# Recognizing a helical surface of CutA with a nanobody

The site on CutA, a divalent-cation tolerance protein from Alphaproteobacteria, mixes small and apolar helix residues with charged side chains and neighboring loops. A binder must cover the apolar parts while compensating any polar groups it takes out of water. All structures and binding effects here are computed, not measured, and may be mistaken.

Target sequence: MDSPVLVYTTWPKMETAAGAGQALVERKLAACVNIMPEMVSIFPWRGRVEEVREVVMIIKTRQDRLEETMSAVAEMHPYDTPAVLALPLMAVHPGYAKWIVEETTEA

Starting nanobody: EVQLVESGGGVVQPGGSLRLSCVASRITVSGSLMAWYRQTPGNQRDWLATISNKGAIFYADSVKGRFTVSRDNAKNTVYLQMNSLRPEDTALYYCRDEDSGYWGQGTLVTVSS

Co-folded model of the target and the binder:
């Protein structure tokens, strides 16, 4: 049985994330993407702790499309080593799960 | 500010070919996520193709196999080669720099017998 899964990824800018999201949805690699306009990233860099503002993208896809989706995200991403993480779902509303699968099925 | 100028649109018979150009200024197309879209009257713009700064190219299913994206870094230009054109490809075609969010003005393609 094919299961819905989320992909968590972060982008430096809303515009870039939205453009990538357009491509993912039109290719049926994602049923939808949600982009949260601002978060603060705190991370070590060259011996210092850096703080930057980025956006968060949550991708709703299916297990069968997961590897292809993560690869497409990485290829469109401006960073050489972007944050792209798969998140399992404990449960999904049945109608929503069906919709995710339908929207990620090639015709 | 970013400027994108599309050209190459025109009238063509079904089955014909056109090549669209998108000349950019104030950005480097090789360093940006660049995309082509099209729009028919009364509808939202439809994504067609993307070329990434890493050289990966992606197409919408509706145009895969018929359209080809390329770029010429020396001319700071992205191209859309359109083959086997159909009446339903009639639209206003835009390029977009996904990194800045800027659109070009568009170039009209009309496919009619």
């Amino acid at each position: 049985m094919d299961s819905p899964v989320l992909v968590y990824t972060t982008w430096p800018k809303m515009e870039t994330a939205a453009g990538a999201g357009q491509a993912l949805v039109e290719r049926k690699l994602a049923a939808c993407v949600n982009i949260m306009p601002e978060m603060v990233s705190i991370f070590p860099w060259r011996g210092r702790v850096e703080e930057v503002r980025e956006v968060v993208m949550i991708i709703k896809t299916r297990q069968d499309r997961l590897e292809e989706t993560m690869s497409a995200v990485a290829e469109m991403h401006p960073y050489d080593t972007p944050a792209v993480l798969a998140l399992p779902l404990m449960a999904v509303h049945p109608g929503y799960a069906k919709w995710i699968v339908e929207e990620t099925t090639e015709a | 500010e970013v400027q994108l100028v599309e050209s190459g649109g025109g009238v063509v018979q079904p089955g014909g070919s056109l090549r669209l150009s998108c000349v950019a200024s104030r950005i480097t197309v090789s360093g940006s996520l660049m995309a082509w879209y099209r729009q028919t009257p009364g509808n939202q713009r439809d994504w067609l193709a993307t070329i990434s700064n890493k050289g990966a190219i992606f197409y919408a299913d509706s145009v895969k196999g018929r359209f080809t994206v390329s770029r010429d870094n020396a001319k700071n230009t992205v191209y859309l080669q359109m083959n086997s054109l159909r009446p339903e490809d009639t639209a206003l075609y835009y390029c977009r720099d996904e990194d800045s969010g800027y659109w070009g003005q568009g170039t009209l393609v009309t496919v009619s017998s």

Numbering runs sequentially along each chain, not by an antibody scheme. Edited residues always belong to the binder.

## Step 1. Ala56Gly and Glu98Arg

Ala56, in CDR2, rests against target Glu75. Glu98, in CDR3, lies over target Gly19 and hydrogen-bonds to Thr16, backbone to backbone. The pair is predicted to impair binding severely. No reliable pose emerges, leaving the cause open, and the starting design remains the running best.

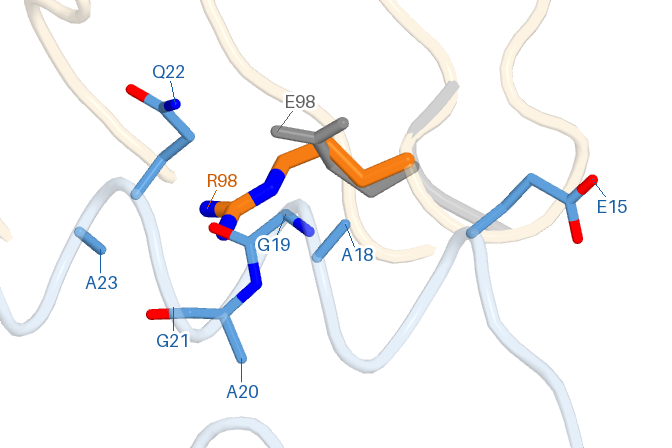
Glu98Arg overlaid on the earlier pose near Glu15, Gly19 and Gln22, with the old side chain gray, the new one orange and target residues blue. These views use one predicted model apiece and draw its polar contacts as dashes; only those that persist from model to model count as bonds in the text.

## Step 2. Gly31Lys, Ser32His and Glu98Arg

Gly31 and Ser32, in CDR1, make no lasting target contact, while Glu98 meets target Thr16 and Gly19. Predicted affinity rises sharply, and all three edits are carried forward.

Arg98 keeps those contacts, adding a salt bridge to target Glu15 and a hydrogen bond to Gln22. Binder Tyr37 also bonds to Gln22, while binder Leu33 and Ser52 gain packing against target Gly19 and Met76, respectively. Replacing an acid with a base beside Glu15 plausibly helps. Yet step 1 also contained Arg98, and Lys31 and His32, though still out of contact, may contribute indirectly.

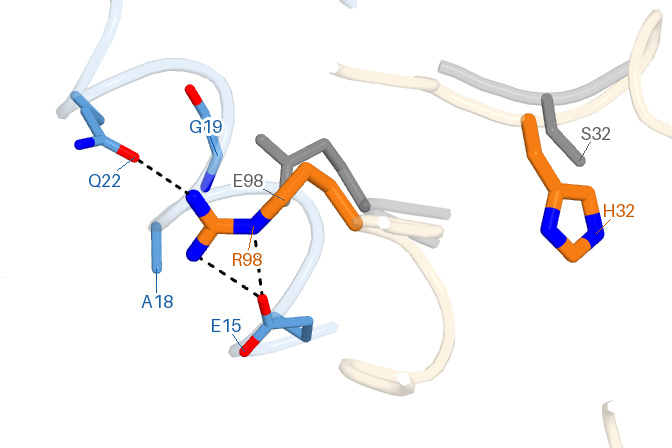
Glu98Arg and Ser32His, with target Glu15, Gly19 and Gln22.

## Step 3. Thr28Ser and Ala56Gly

Thr28 has no steady target partner, and Ala56 touches target Glu75. Losing a methyl group from each is predicted to be very damaging. No dependable pose is available to explain why.

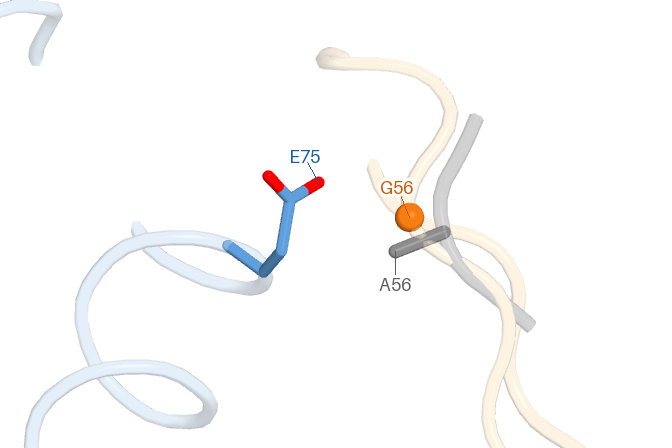
Ala56Gly beside target Glu75.

## Step 4. Asn53Ser and Ala56Gly

Asn53 grazes the target from Glu75 to Pro78, and Ala56 leans on Glu75. Predicted affinity falls steeply, with no settled pose. Gly56 is common to every setback so far, but has never been tried alone.

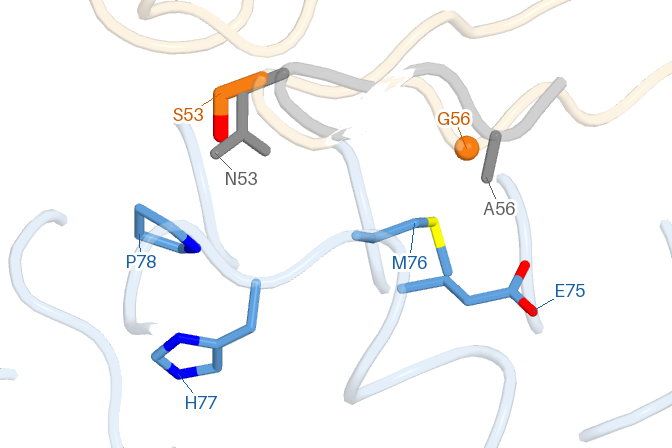
Asn53Ser and Ala56Gly near target Glu75, Met76, His77 and Pro78.

## Step 5. Val29Ile and Ala56Gly

Val29 makes no regular target contact, while Ala56 still lies against target Glu75. This combination is predicted to improve binding and becomes the running best.

Ile29 remains out of contact, and Gly56 only brushes Glu75. Binder Asp99 gains packing and a salt bridge with target Lys13, and Arg98 adds a backbone hydrogen bond to target Thr16. Binder Ser52 and Lys54 lose some packing. The gains may reflect a subtle repositioning, and the effect of Gly56 appears to depend on the edits accompanying it.

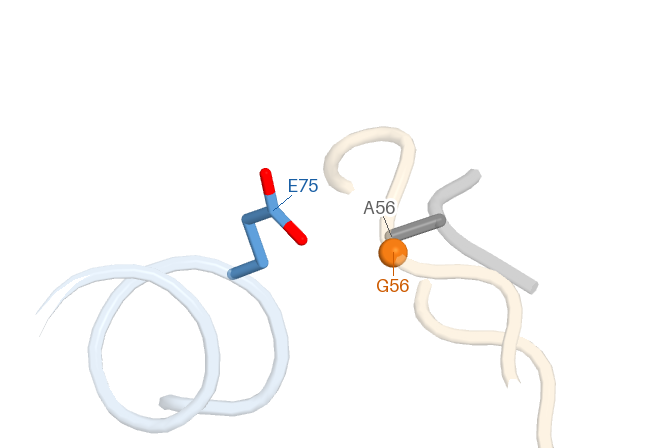
Ala56Gly and target Glu75.

## Step 6. Ser52Thr and Arg98Leu

Ser52 hydrogen-bonds to the backbone of target Glu75, and Arg98 engages target Glu15, Thr16, Gly19 and Gln22. The edits are predicted to impair binding greatly, and the pose becomes uncertain. Leucine cannot supply arginine's charge or side-chain hydrogen bonds, although threonine's extra methyl may also interfere.

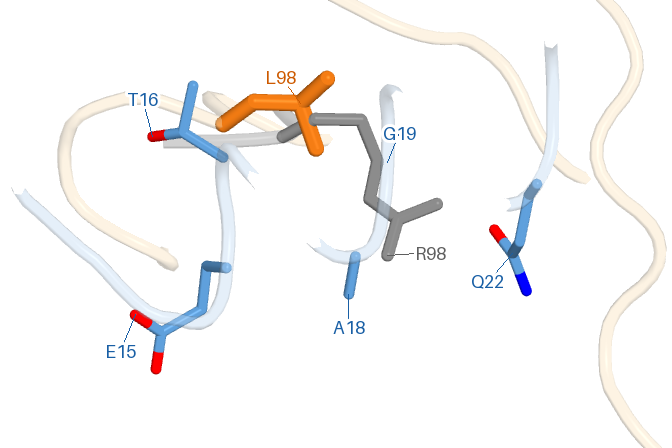
Arg98Leu near target Glu15, Thr16, Gly19 and Gln22.

## Step 7. Lys54Phe, Gly56Arg and Arg98Lys

Lys54 hydrogen-bonds to the backbone of target Ala74, His77 and Tyr79. Gly56 skims target Glu75, and Arg98 spans Glu15 and Gln22. Predicted affinity drops far below the running best, without a credible pose. Phenylalanine cannot donate side-chain hydrogen bonds to backbone carbonyls, a likely cost, but any of the edits could be responsible.

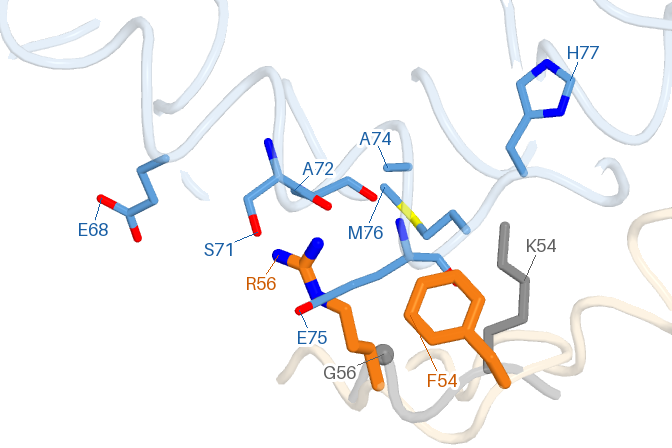
Lys54Phe and Gly56Arg overlaid on the earlier pose near target Ala74, Glu75 and His77.

## Step 8. Lys54Arg and Tyr59Glu

Lys54 bonds to the target backbone around His77, while Tyr59 scarcely reaches target Arg27. The pair is predicted to be highly damaging and yields no firm pose. Arginine's broad, flat tip may fit poorly where lysine's compact ammonium group sits, though the added acid could matter too.

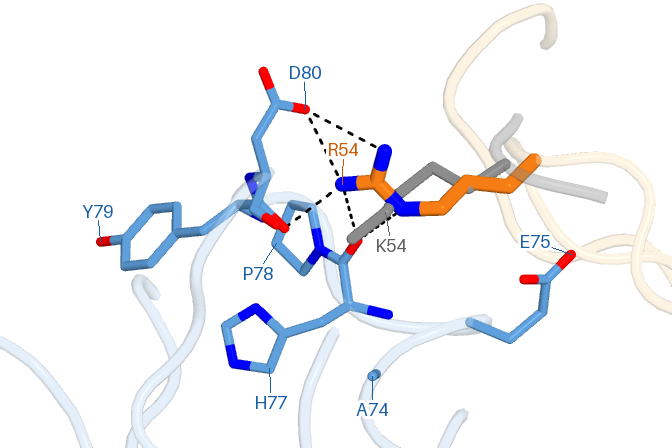
Lys54Arg beside target Ala74, His77 and Tyr79.

## Step 9. Leu33Tyr, Gly56Ser and Ile57Leu

Leu33 nestles against target Thr16, Gly19, Ala20 and Met76. Gly56 grazes target Glu75, and Ile57 has no steady partner. Predicted affinity falls heavily, and no clear pose survives. Tyrosine may be too large for the space leucine fills, but its effect is not isolated.

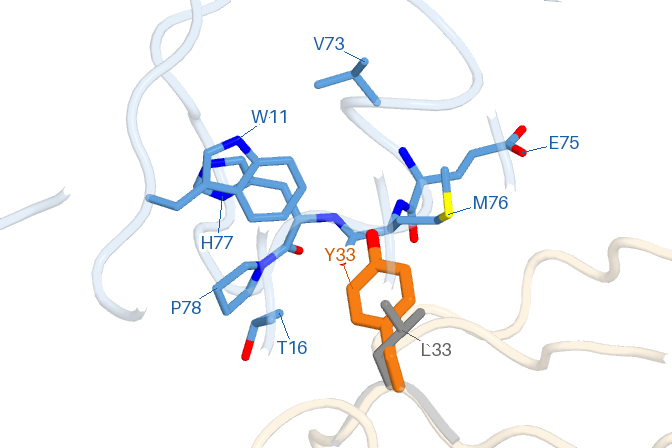
Leu33Tyr overlaid on the earlier pose near target Thr16, Met76 and His77.

## Step 10. Phe58Met, Ser100Ala and Gly101Ile

Phe58 covers target Arg27, Ala72 and Met76, whereas Ser100 and Gly101 only brush target Glu15. These edits are predicted to impair binding markedly, leaving the pose unresolved. Losing the rigid ring, or putting bulk in place of a flexible glycine, might account for this.

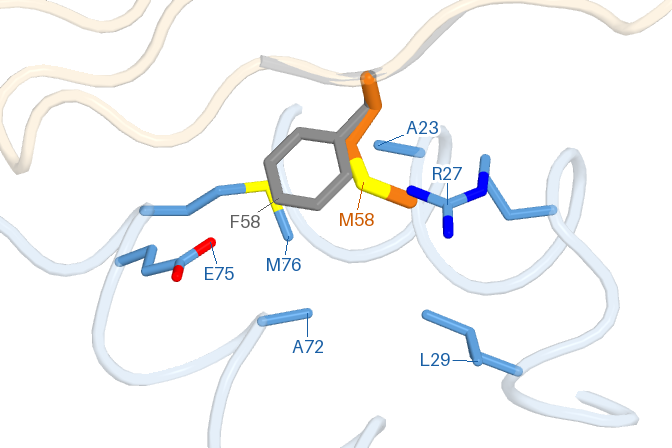
Phe58Met overlaid on the earlier pose near target Arg27, Ala72 and Met76.

## Step 11. Phe58Val and Gly101Asp

Phe58 again starts against target Arg27, Ala72 and Met76, with Gly101 at the fringe of Glu15. A large fall in affinity is predicted, with no trustworthy pose. Valine offers less surface, and aspartate may repel target Glu15.

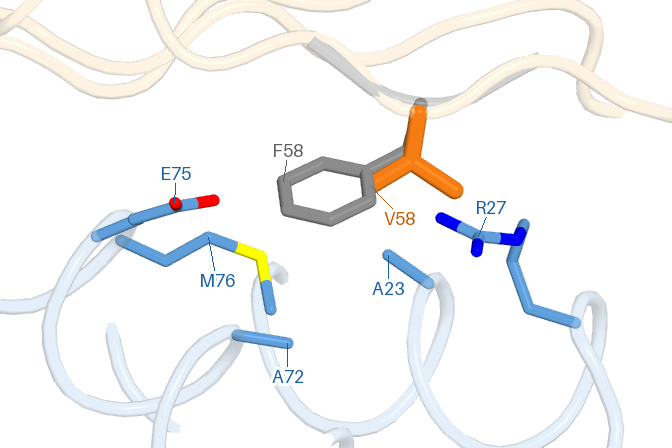
Phe58Val overlaid on the earlier pose near target Arg27, Ala72 and Met76.

## Step 12. Leu33Gln and Gly101Asn

Leu33 occupies the mostly apolar patch by target Ala20 and Met76, and Gly101 lightly touches target Glu15. The change is predicted to be severely damaging, and no stable pose is found. An amide may suit that patch poorly. Alternatively, position 101 may need glycine, since even a neutral replacement accompanies a loss.

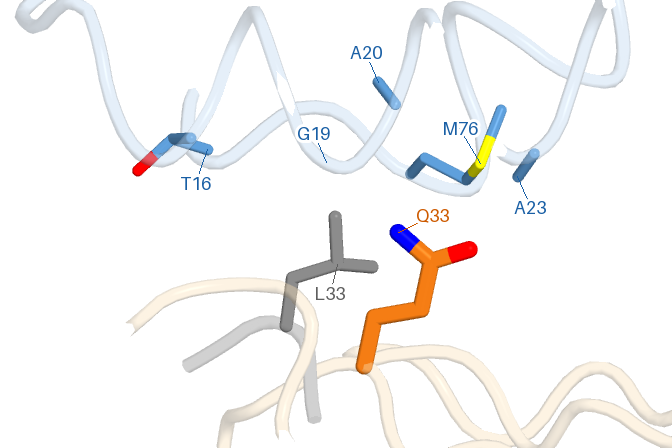
Leu33Gln among target Thr16, Gly19, Ala20 and Met76.

## Step 13. Phe58Val and Arg98Ile

Phe58 lies on target Arg27, Ala72 and Met76, and Arg98 bonds to target Glu15, Thr16 and Gln22. Predicted affinity falls sharply.

Val58 keeps the ring's partners, but Ile98 retains only packing on target Gly19. Binder Arg96 also loses its salt bridge to Glu15. Packing shifts elsewhere, with gains at target Met76 and Tyr79 and losses at Gly19 and Gln22. The dismantled polar network seems the likelier cause.

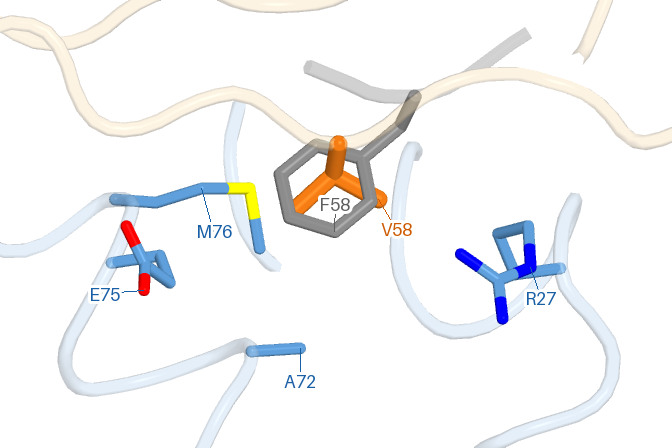
Phe58Val against target Arg27, Ala72 and Met76.

## Step 14. Asn53Ser and Tyr59Gln

Asn53 now lacks any steady target contact, and Tyr59 just reaches target Arg27. The pair is predicted to be advantageous and joins the running best.

Neither new side chain gains a partner. Instead, binder Ser52 adds a hydrogen bond to target Glu75, and both Ser52 and Lys54 pack against that residue, while Phe58 lets go of Arg27. The edits may work indirectly, by letting CDR2 settle onto Glu75.

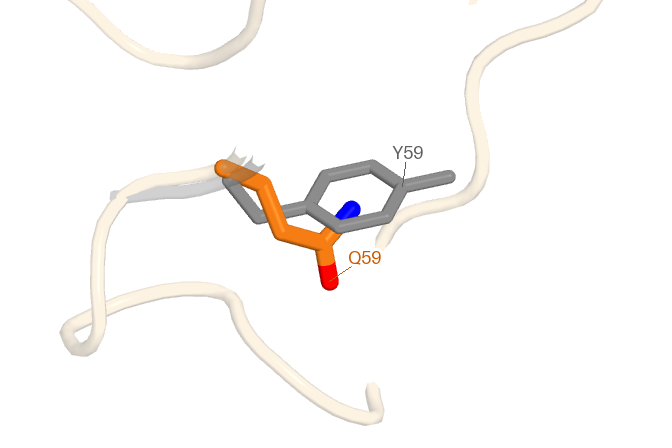
Tyr59Gln, with no target residue near enough to be drawn.

## Step 15. Leu33Val and Gly56Ser

Leu33 contacts target Thr16, Gly19, Ala20 and Met76, and the Gly56 backbone now hydrogen-bonds to target Glu75. The edits are predicted to impair binding strongly, with no convincing pose. Valine may underfill the patch, or serine may disturb the loop, as it could have in step 9.

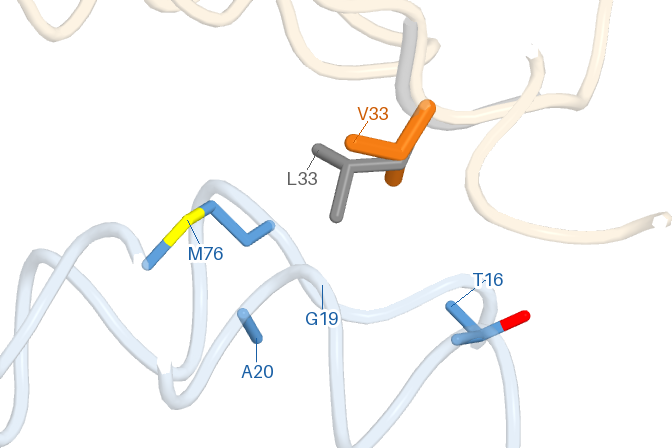
Leu33Val overlaid on the earlier pose near target Thr16, Gly19, Ala20 and Met76.

## Step 16. Thr50Tyr and Arg98Tyr

Thr50 grazes target Ala23 and Met76, while Arg98 holds its network with target Glu15, Thr16 and Gln22. Predicted affinity declines steeply.

Tyr50 rests on Ala23, and Tyr98 keeps only the contact with target Gly19. Binder Tyr37 and Trp47 lose packing on Gln22 and Ala23, respectively, and Phe58 trades target Ala72 for Arg27. The rings probably displace neighbors without making up for the lost polar bonds.

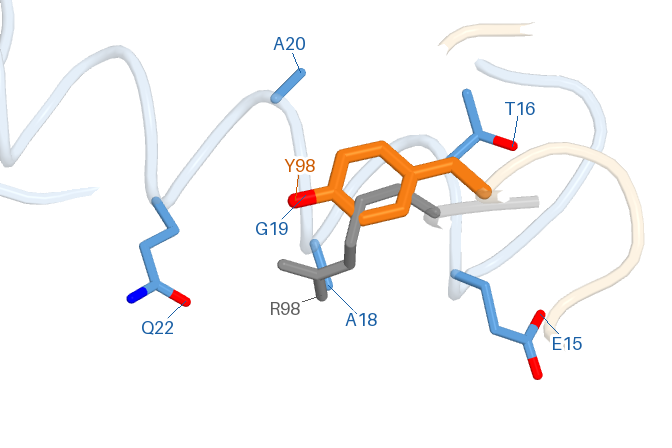
Arg98Tyr near target Glu15, Thr16, Gly19 and Gln22.

## What this target asks of a binder

The best design comes from step 14 and is predicted to bind far better than the start, with a confidently modelled interface. It carries Val29Ile, Gly31Lys, Ser32His, Asn53Ser, Ala56Gly, Tyr59Gln and Glu98Arg.

Final sequence: EVQLVESGGGVVQPGGSLRLSCVASRITISKHLMAWYRQTPGNQRDWLATISSKGGIFQADSVKGRFTVSRDNAKNTVYLQMNSLRPEDTALYYCRDRDSGYWGQGTLVTVSS

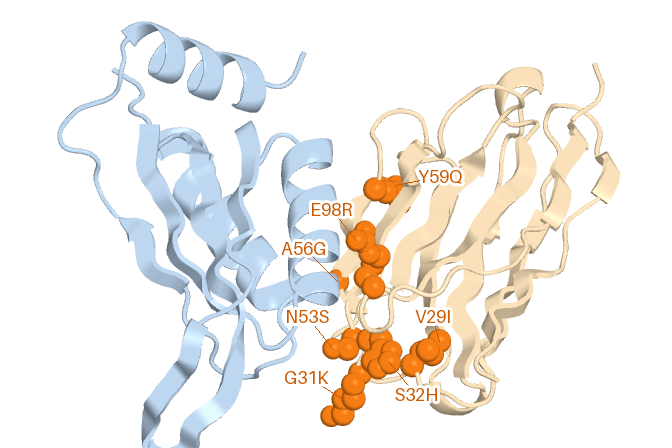
The final complex, with the target pale blue, the binder pale orange and changed side chains as orange spheres.

The predictions favor charge matching in CDR3, with Arg96 and Arg98 facing target Glu15 and Asp99 facing Lys13. Arg98 and framework Tyr37 also hydrogen-bond to target Gln22. Packing comes from a medium-sized aliphatic Leu33 and aromatic Phe58, both against target Met76, and from Trp47 along the helix from Gln22 to Arg27. In CDR2, they favor small Ser52 and Gly56 at target Glu75, with Lys54 donating hydrogen bonds to the nearby target backbone.

The predictions disfavor designs that replace Arg98 or Lys54, change the size or polarity of Leu33, remove the ring at 58, or add a side chain at 101. Because every edit came with others, these preferences are inferences rather than isolated effects.